# Minibinder substitutions against a Paracoccus response regulator

The target was a response regulator from Paracoccus.

Target sequence: MFSPLQQQDVRLPHKTALVDAGHCPCILIVEDEPIIAIDLRIIFHEHGYDVLGPATSVDMALRLLNRARPDVAVLDANLRGQTIAPVAERLQSLQIPFFLSSAYEAAQLQTVKVLANVENVQKPIEESRLLAAARRALGST

Starting binder: SGVRFRLKGRIVDLSVTLDDDGLFHIEFLFYDAKGPPDAPPEDRVDFVFNLQEVLDDFGIEDQDFIRKLKEGDFDEFLRLFTEQLQQL

Structure prediction before any mutation:
Amino acid sequence: MFSPLQQQDVRLPHKTALVDAGHCPCILIVEDEPIIAIDLRIIFHEHGYDVLGPATSVDMALRLLNRARPDVAVLDANLRGQTIAPVAERLQSLQIPFFLSSAYEAAQLQTVKVLANVENVQKPIEESRLLAAARRALGST
Amino acid sequence: SGVRFRLKGRIVDLSVTLDDDGLFHIEFLFYDAKGPPDAPPEDRVDFVFNLQEVLDDFGIEDQDFIRKLKEGDFDEFLRLFTEQLQQL
């Protein structure tokens, strides 16, 4: 069971403090494939982010959002046969920007209203495109 | 039931345990490759999976492999997982 304070990784702040002391964006990662989830965590940690998650289910993601407020989120559009829409809707209601990391084409994403105009970094993931999407999401209000 | 390897400039301890409820606990501990040898880990990530989730995520269909997982013999799984991580 996770701590009541929702922190999964008490050690990440050491690395982000070395890169961007006292000013570290926090990213929520929602991804159920362990290899991809670890890759994403490493990528963002190496580039100055605190990481919330990875959350491997809709329920876990929603619980983390009840206990912490990330600055941005990256969401897999298909999470173990669950639609990501409830997490996207919650992020939208909290005014937290987000983008997608999925294998889906734009036409497939248009069928879900909350995802229709959300940037998608299509899998397989390229680090530079992922980081740029996060920066663009952070720059939006 | 653990392995230590280098991944993208970090030292990683990857371990797997099987609890009494039959759930697999996969733990990553991350260390600074340039830090003292006995420094505490900088980061921890934990996953909890049931057997079917492990089989599905890693494409495991071989019955001897499945039997080993059920018996808590994780040597082959750790090698497979480490190899996949090293390809990132």
């Amino acid at each position: 069971m996770f701590s009541p304070l929702q922190q999964q990784d008490v050690r990440l702040p050491h690395k982000t403090a070395l890169v961007d002391a006292g000013h570290c964006p926090c990213i929520l990662i929602v991804e159920d494939e362990p290899i991809i989830a670890i890759d994403l965590r490493i990528i963002f940690h190496e580039h100055g982010y605190d990481v919330l998650g990875p959350a491997t289910s809709v329920d876990m993601a929603l619980r983390l959002l009840n206990r912490a407020r990330p600055d941005v989120a990256v969401l897999d559009a298909n999470l173990r046969g669950q639609t990501i829409a409830p997490v996207a809707e919650r992020l939208q209601s909290l005014q937290i920007p987000f983008f997608l990391s999925s294998a889906y084409e734009a036409a497939q994403l248009q069928t879900v209203k909350v995802l229709a105009n959300v940037e998608n970094v299509q899998k397989p993931i390229e680090e530079s495109r992922l980081l740029a999407a996060a920066r663009r999401a952070l720059g939006s209000t | 039931s653990g392995v230590r390897f280098r991944l993208k400039g970090r030292i990683v301890d990857l371990s797997v345990t099987l609890d009494d409820d039959g759930l697999f606990h996969i733990e990553f501990l991350f260390y600074d490759a340039k830090g003292p040898p006995d420094a505490p880990p900088e980061d921890r990530v934990d996953f909890v999976f049931n057997l079917q989730e492990v089989l599905d995520d890693f494409g495991i269909e071989d019955q001897d492999f499945i039997r080993k997982l059920k018996e808590g013999d994780f040597d082959e799984f750790l090698r497979l997982f480490t190899e996949q991580l090293q390809q990132l």

Every structure and verdict here reflects how a structure prediction model saw the interface, not a laboratory measurement.

## Around the binder's helix 3

The first mutant carried L88N, at the binder's last residue, where leucine lay against target Ile35 and Asp39. It was a poorer predicted binder than the starting design, which remained the baseline. The model could not place it reliably, but a polar amide is plausibly a worse cover for Ile35.

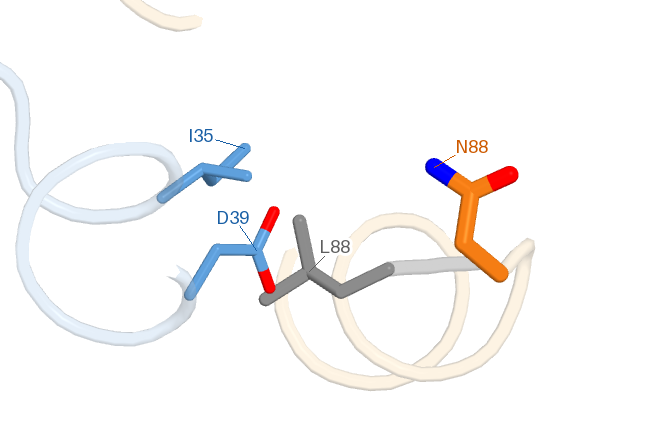
L88N beside target Ile35 and Asp39, with the old side chain gray, the new one orange and target residues blue. Throughout, dashed lines are the polar contacts of just the one model drawn; the description keeps to bonds found in a majority of the models.

Next, D43E lengthened a strand 4 aspartate salt-bridged to target Arg41, and F81W enlarged a helix 3 ring resting on target Pro34 and Ile35. The pair was predicted to be deleterious. No dependable binding mode emerged. Both substitutions preserved chemical character, so size may have mattered at either site.

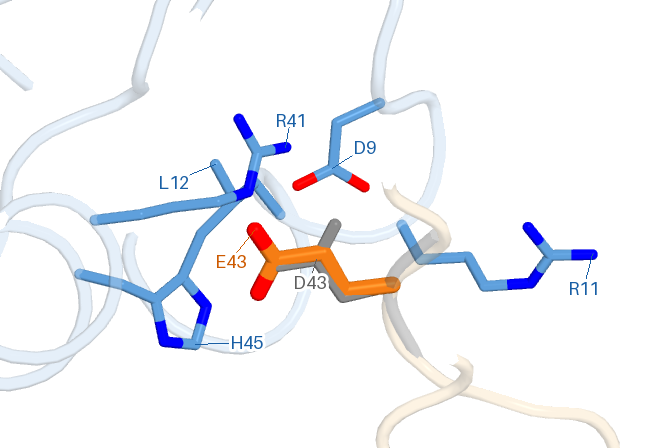
D43E overlaid on the baseline pose, near target Leu12, Arg41 and His45.

E53G removed a helix 1 side chain that touched target Arg80, while L85P replaced a helix 3 leucine contacting target Ile35 and Ile38. This mutant was far inferior by the score, and its placement was uncertain. Glycine and proline both tend to destabilize helices, so the binder's own fold may have suffered.

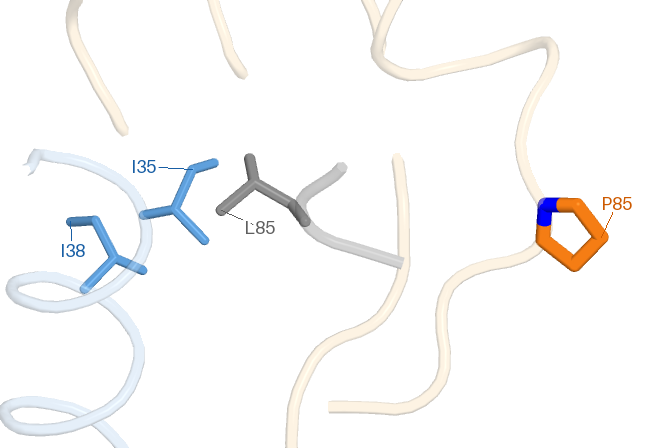
L85P overlaid on the baseline pose, with target Ile35 and Ile38.

L85A, on its own, shortened that same leucine beside target Ile35 and Ile38. It gave a far better predicted binder and became the baseline. Ala85 only grazed Ile35, but the binder shifted: its Leu7 reached target Ile38 and Asp39, and its Lys8 reached target Ile43, although its Arg10 lost a hydrogen bond to target His45. Alanine probably made room for a better fit while, unlike proline, preserving the helix.

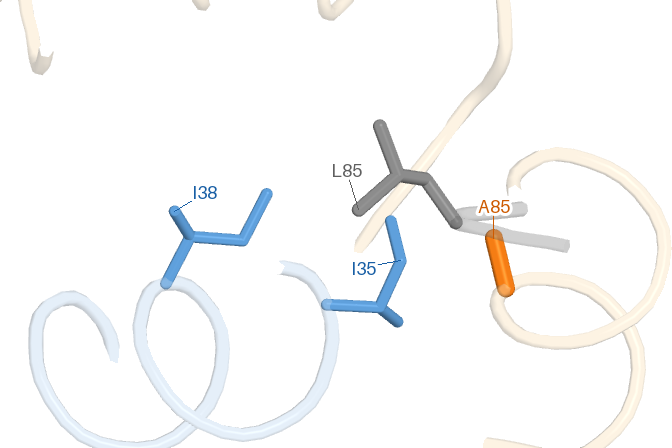
L85A opposite target Ile35 and Ile38.

L7F altered the strand 1 leucine now touching target Ile38, Asp39 and Ile42, and F81Y added a hydroxyl to the ring over target Pro34 and Ile35. Together they were predicted to be strongly deleterious. Tyr81 kept both partners, whereas Phe7 kept only Asp39. Binder Lys8 also left target Ile43, and binder Gln84 left Ile35. The ring at position 7 may have fitted badly, though neither substitution was tested alone.

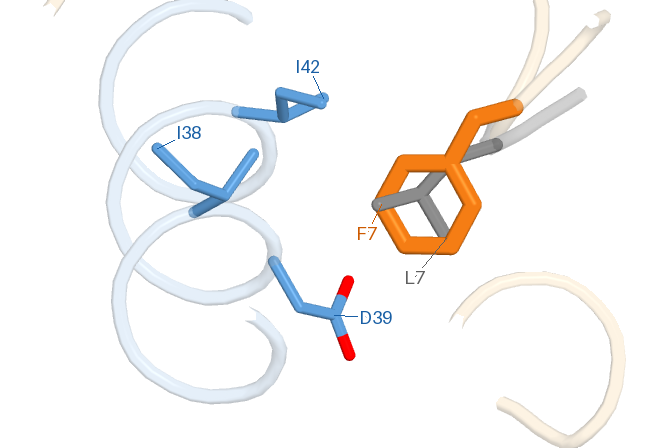
L7F with target Ile38, Asp39 and Ile42.

## The binder's sheet and its neighbors

K8Y replaced a loop lysine that paired with target Asp39 and touched Ile43. It came with F28I, in strand 3, where phenylalanine covered target Pro34, Ile35 and Ile38. The result was a much poorer predicted binder with no trustworthy pose. Losing the salt bridge, the aromatic surface or both could have been responsible.

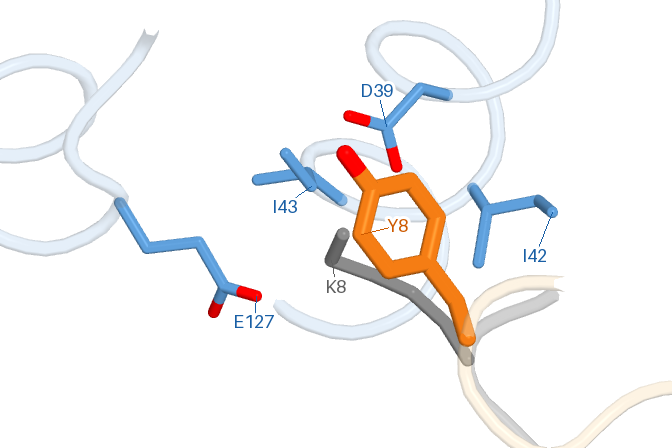
K8Y overlaid on the baseline pose, near target Asp39, Ile42 and Ile43.

L55K put a charge in helix 1, at a leucine with no consistent target contact. The substitution was predicted to be neutral and was not kept. Lysine found no lasting partner either, as expected for a position outside the interface.

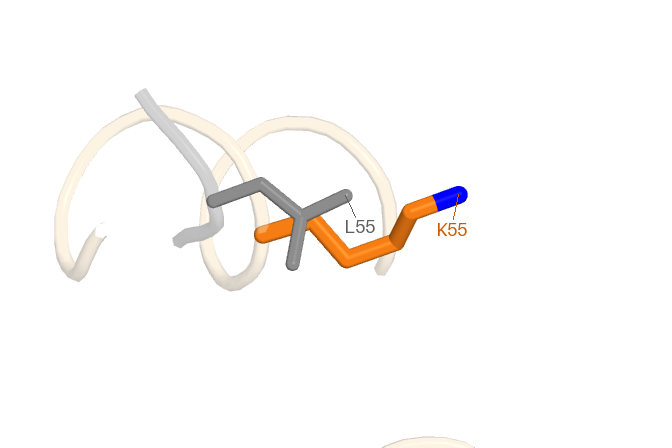
L55K, with no target residue close enough to draw.

In strand 4, V45Y enlarged a valine nestled among target Ile38, Arg41 and Pro54. By the score, the mutant was greatly inferior. Its contacts could not be assigned with confidence, but tyrosine was probably too large for the space.

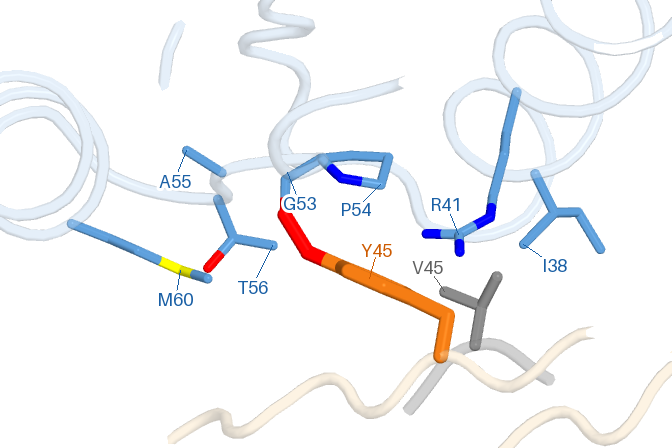
V45Y among target Ile38, Arg41, Pro54 and Thr56.

Further along that strand, F47Q replaced a ring touching target Pro34, Ala37, Ile38, Pro54 and Thr56. This was predicted to be highly deleterious, and the model settled on no clear arrangement. Glutamine presumably could not match the ring's coverage of this largely nonpolar patch.

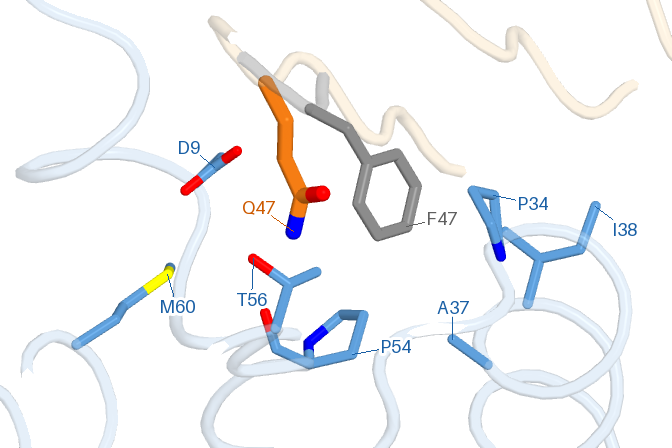
F47Q overlaid on the baseline pose, near target Pro34, Ala37, Ile38, Pro54 and Thr56.

## The binder's strand 4 and helix 1

D43F and D57N removed two negative charges. Binder Asp43 had touched target Leu12 and paired with Arg41, while binder Asp57 lay against target Arg80, close to the like-charged Asp32. The mutant was superior by the score, so both substitutions joined L85A in the baseline.

In a shifted pose, Phe43 rested on target Arg41, Ile42 and His45, and Asn57 touched target Pro34 and hydrogen-bonded to Arg80. Binder Phe81 gained target Ile38, while binder Leu7 and Lys8 gave up the contacts acquired with L85A. Added nonpolar packing, reduced charge repulsion or both may have helped.

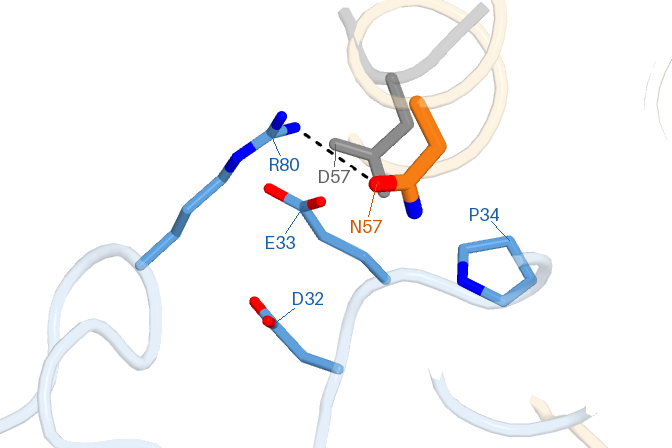
D57N near target Asp32, Pro34 and Arg80, with the old binder laid onto the new pose.

F43D then reverted the ring lying on target Arg41, Ile42 and His45, while F49R replaced a strand 4 ring on target Pro34 and Thr56. This made a far poorer predicted binder. Asp43 regained its salt bridge, and Arg49 kept Thr56 and hydrogen-bonded to the backbone of target Asp32. Binder Leu7, Lys8 and Arg10 gained packing, but Asn57 lost its bond to target Arg80. The new contacts apparently did not make up for two aromatic rings.

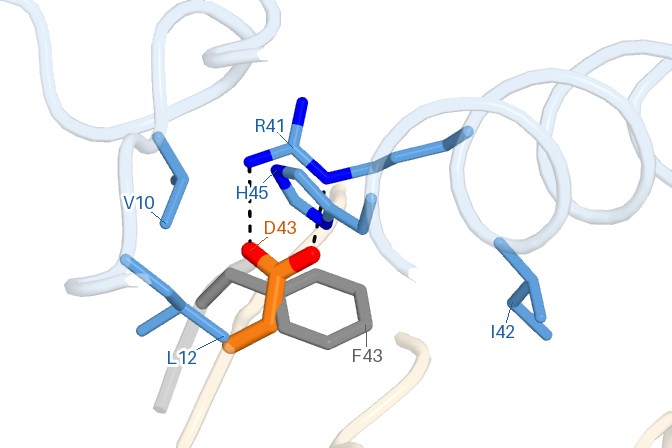
F43D beside target Arg41, Ile42 and His45.

F49N changed only the ring over target Pro34 and Thr56. It was far inferior by the score. Asn49 held no stable contact, and binder Phe81 lost target Ile38. This suggested that position 49 needed a sizeable nonpolar group, and that F49R could account for much of the preceding result.

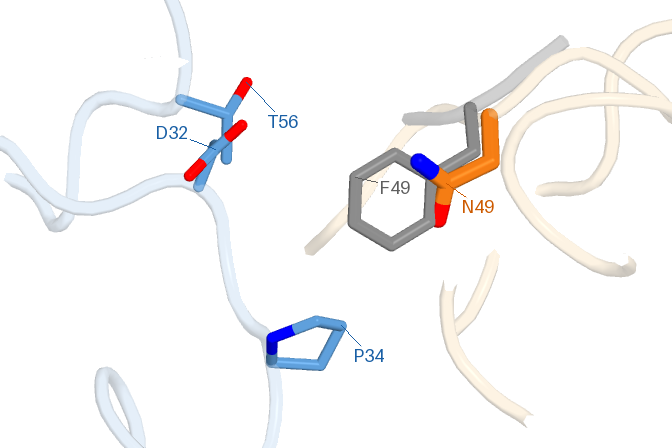
F49N with target Asp32, Pro34 and Thr56.

N57I replaced the helix 1 amide that touched target Pro34 and bonded to Arg80. The prediction was neutral, and asparagine stayed. Ile57 retained Pro34 without the hydrogen bond, and binder Phe81 again lost target Ile38. The bond therefore seemed dispensable, at least with isoleucine there.

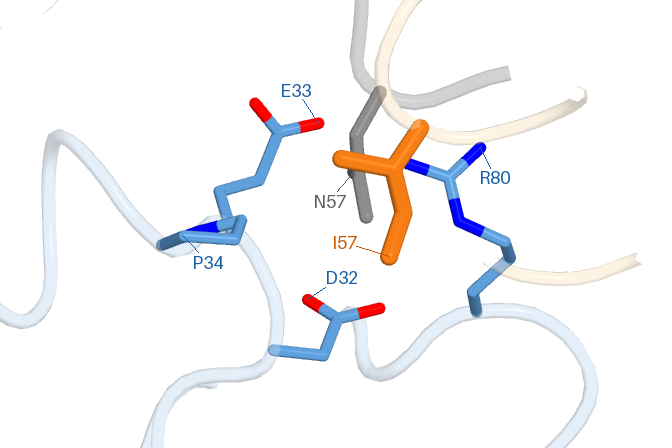
N57I near target Asp32, Glu33, Pro34 and Arg80.

F47K put lysine in place of the ring that now covered target Pro34, Ala37, Ile38 and Thr56. The mutant was a much poorer predicted binder and could not be positioned with confidence. As with glutamine, lost hydrophobic packing was the likely cause, perhaps compounded by the cost of burying a charge.

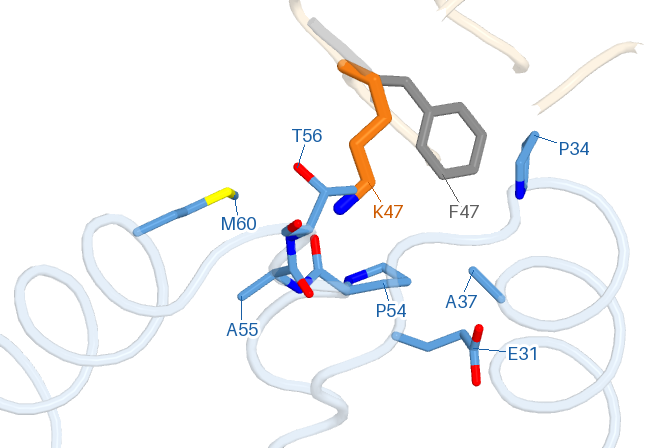
F47K overlaid on the baseline pose, near target Pro34, Ala37 and Thr56.

## Along the target helix from Ile38 to Glu46

K8I exchanged the binder's loop lysine, then salt-bridged to target Asp39 and leaning on Ile42. It was predicted to be deleterious. Ile8 made no persistent contact, and neighboring Leu7 lost target Ile42. The charge pair may have held this loop against the helix.

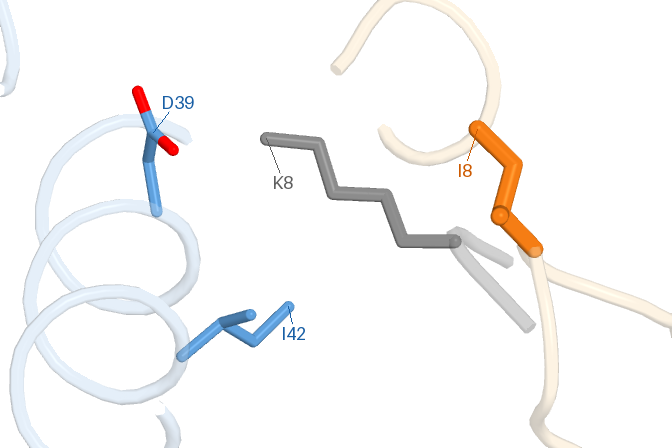
K8I beside target Asp39 and Ile42.

F43W enlarged the strand 4 ring contacting target Arg41, Ile42 and His45. By the score, it was far inferior to the baseline. Trp43 kept Arg41 and Ile42 but lost His45. Binder Val45 also came away from target Arg41 and Pro54, and binder Phe49 from target Thr56, suggesting that the bulkier indole disturbed the seating of the whole strand.

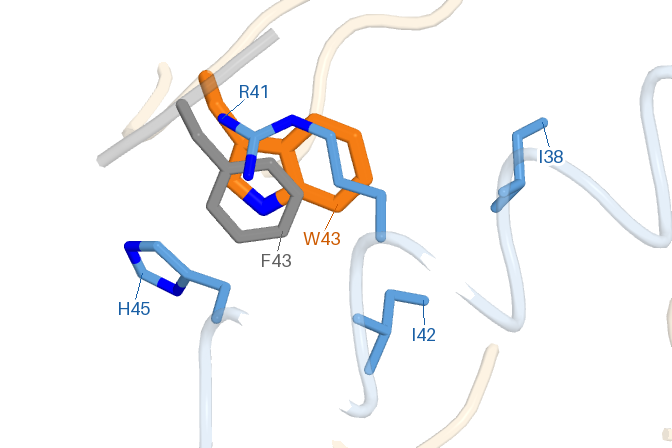
F43W with target Ile38, Arg41, Ile42 and His45.

F28L trimmed the strand 3 ring, whose only target partner by then was Ile38. The substitution was predicted to be beneficial and entered the baseline. Leu28 touched the same residue, so the contacts did not explain the gain.

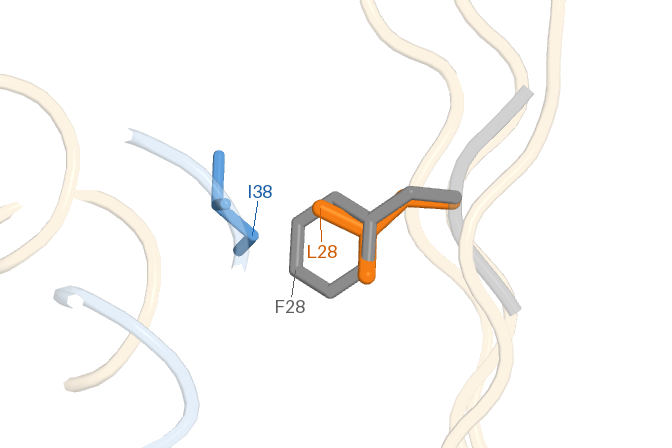
F28L against target Ile38.

R10Y replaced a strand 2 arginine salt-bridged to target Glu46, and L28G removed the side chain on target Ile38. The combination was predicted to be neutral and was not adopted. Tyr10 lay against target Ile42 and Glu46, hydrogen-bonding to the latter, while Gly28 had no regular partner. Binder Val45 traded target Pro54 for Ile38, and binder Phe58 gained target Ile35. Gains may have offset losses, or both substitutions may have mattered little.

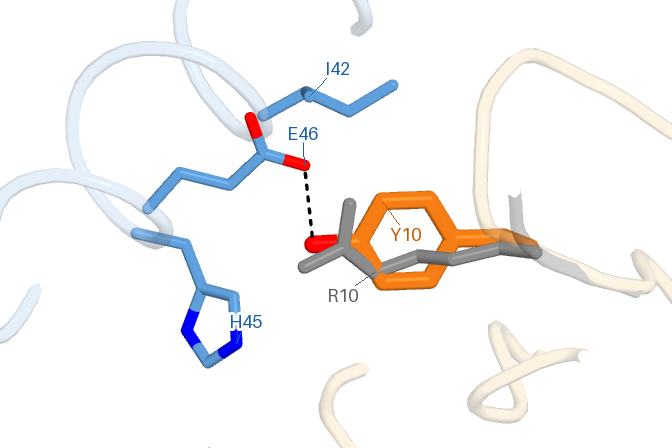
R10Y near target Ile42, His45 and Glu46, with the old binder laid onto the new pose.

## The whole interface

The best design carried F28L, D43F, D57N and L85A. It was a far better predicted binder than the start, with a confidently modelled interface.

Final sequence: SGVRFRLKGRIVDLSVTLDDDGLFHIELLFYDAKGPPDAPPEFRVDFVFNLQEVLDNFGIEDQDFIRKLKEGDFDEFLRLFTEQAQQL

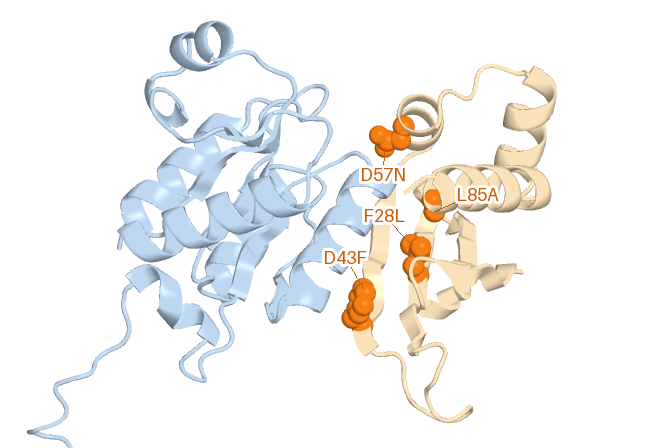
The final complex, with the target pale blue, the binder pale orange and side chains differing from the start as orange spheres.

The predictions favored a closely fitted hydrophobic face over target Pro34, Ile35, Ile38 and Ile42. Binder strand 4 carried much of it, with phenylalanines at 43, 47 and 49 and a compact valine at 45. Binder Leu7, Phe30, Phe58, Phe81 and Leu88 extended that face. Smaller residues were preferred at two sites: alanine over leucine at 85, and leucine over phenylalanine at 28.

Among the polar contacts, the predictions favored keeping binder Lys8 opposite target Asp39. At binder position 57, near target Asp32, uncharged asparagine and isoleucine served about equally.

The choices the model disfavored were polar replacements at binder positions 47, 49 and 88, and oversized rings at 43 and 45. Helix-breaking residues and larger side chains at 7 and 81 also looked risky, although those appeared only in double mutants.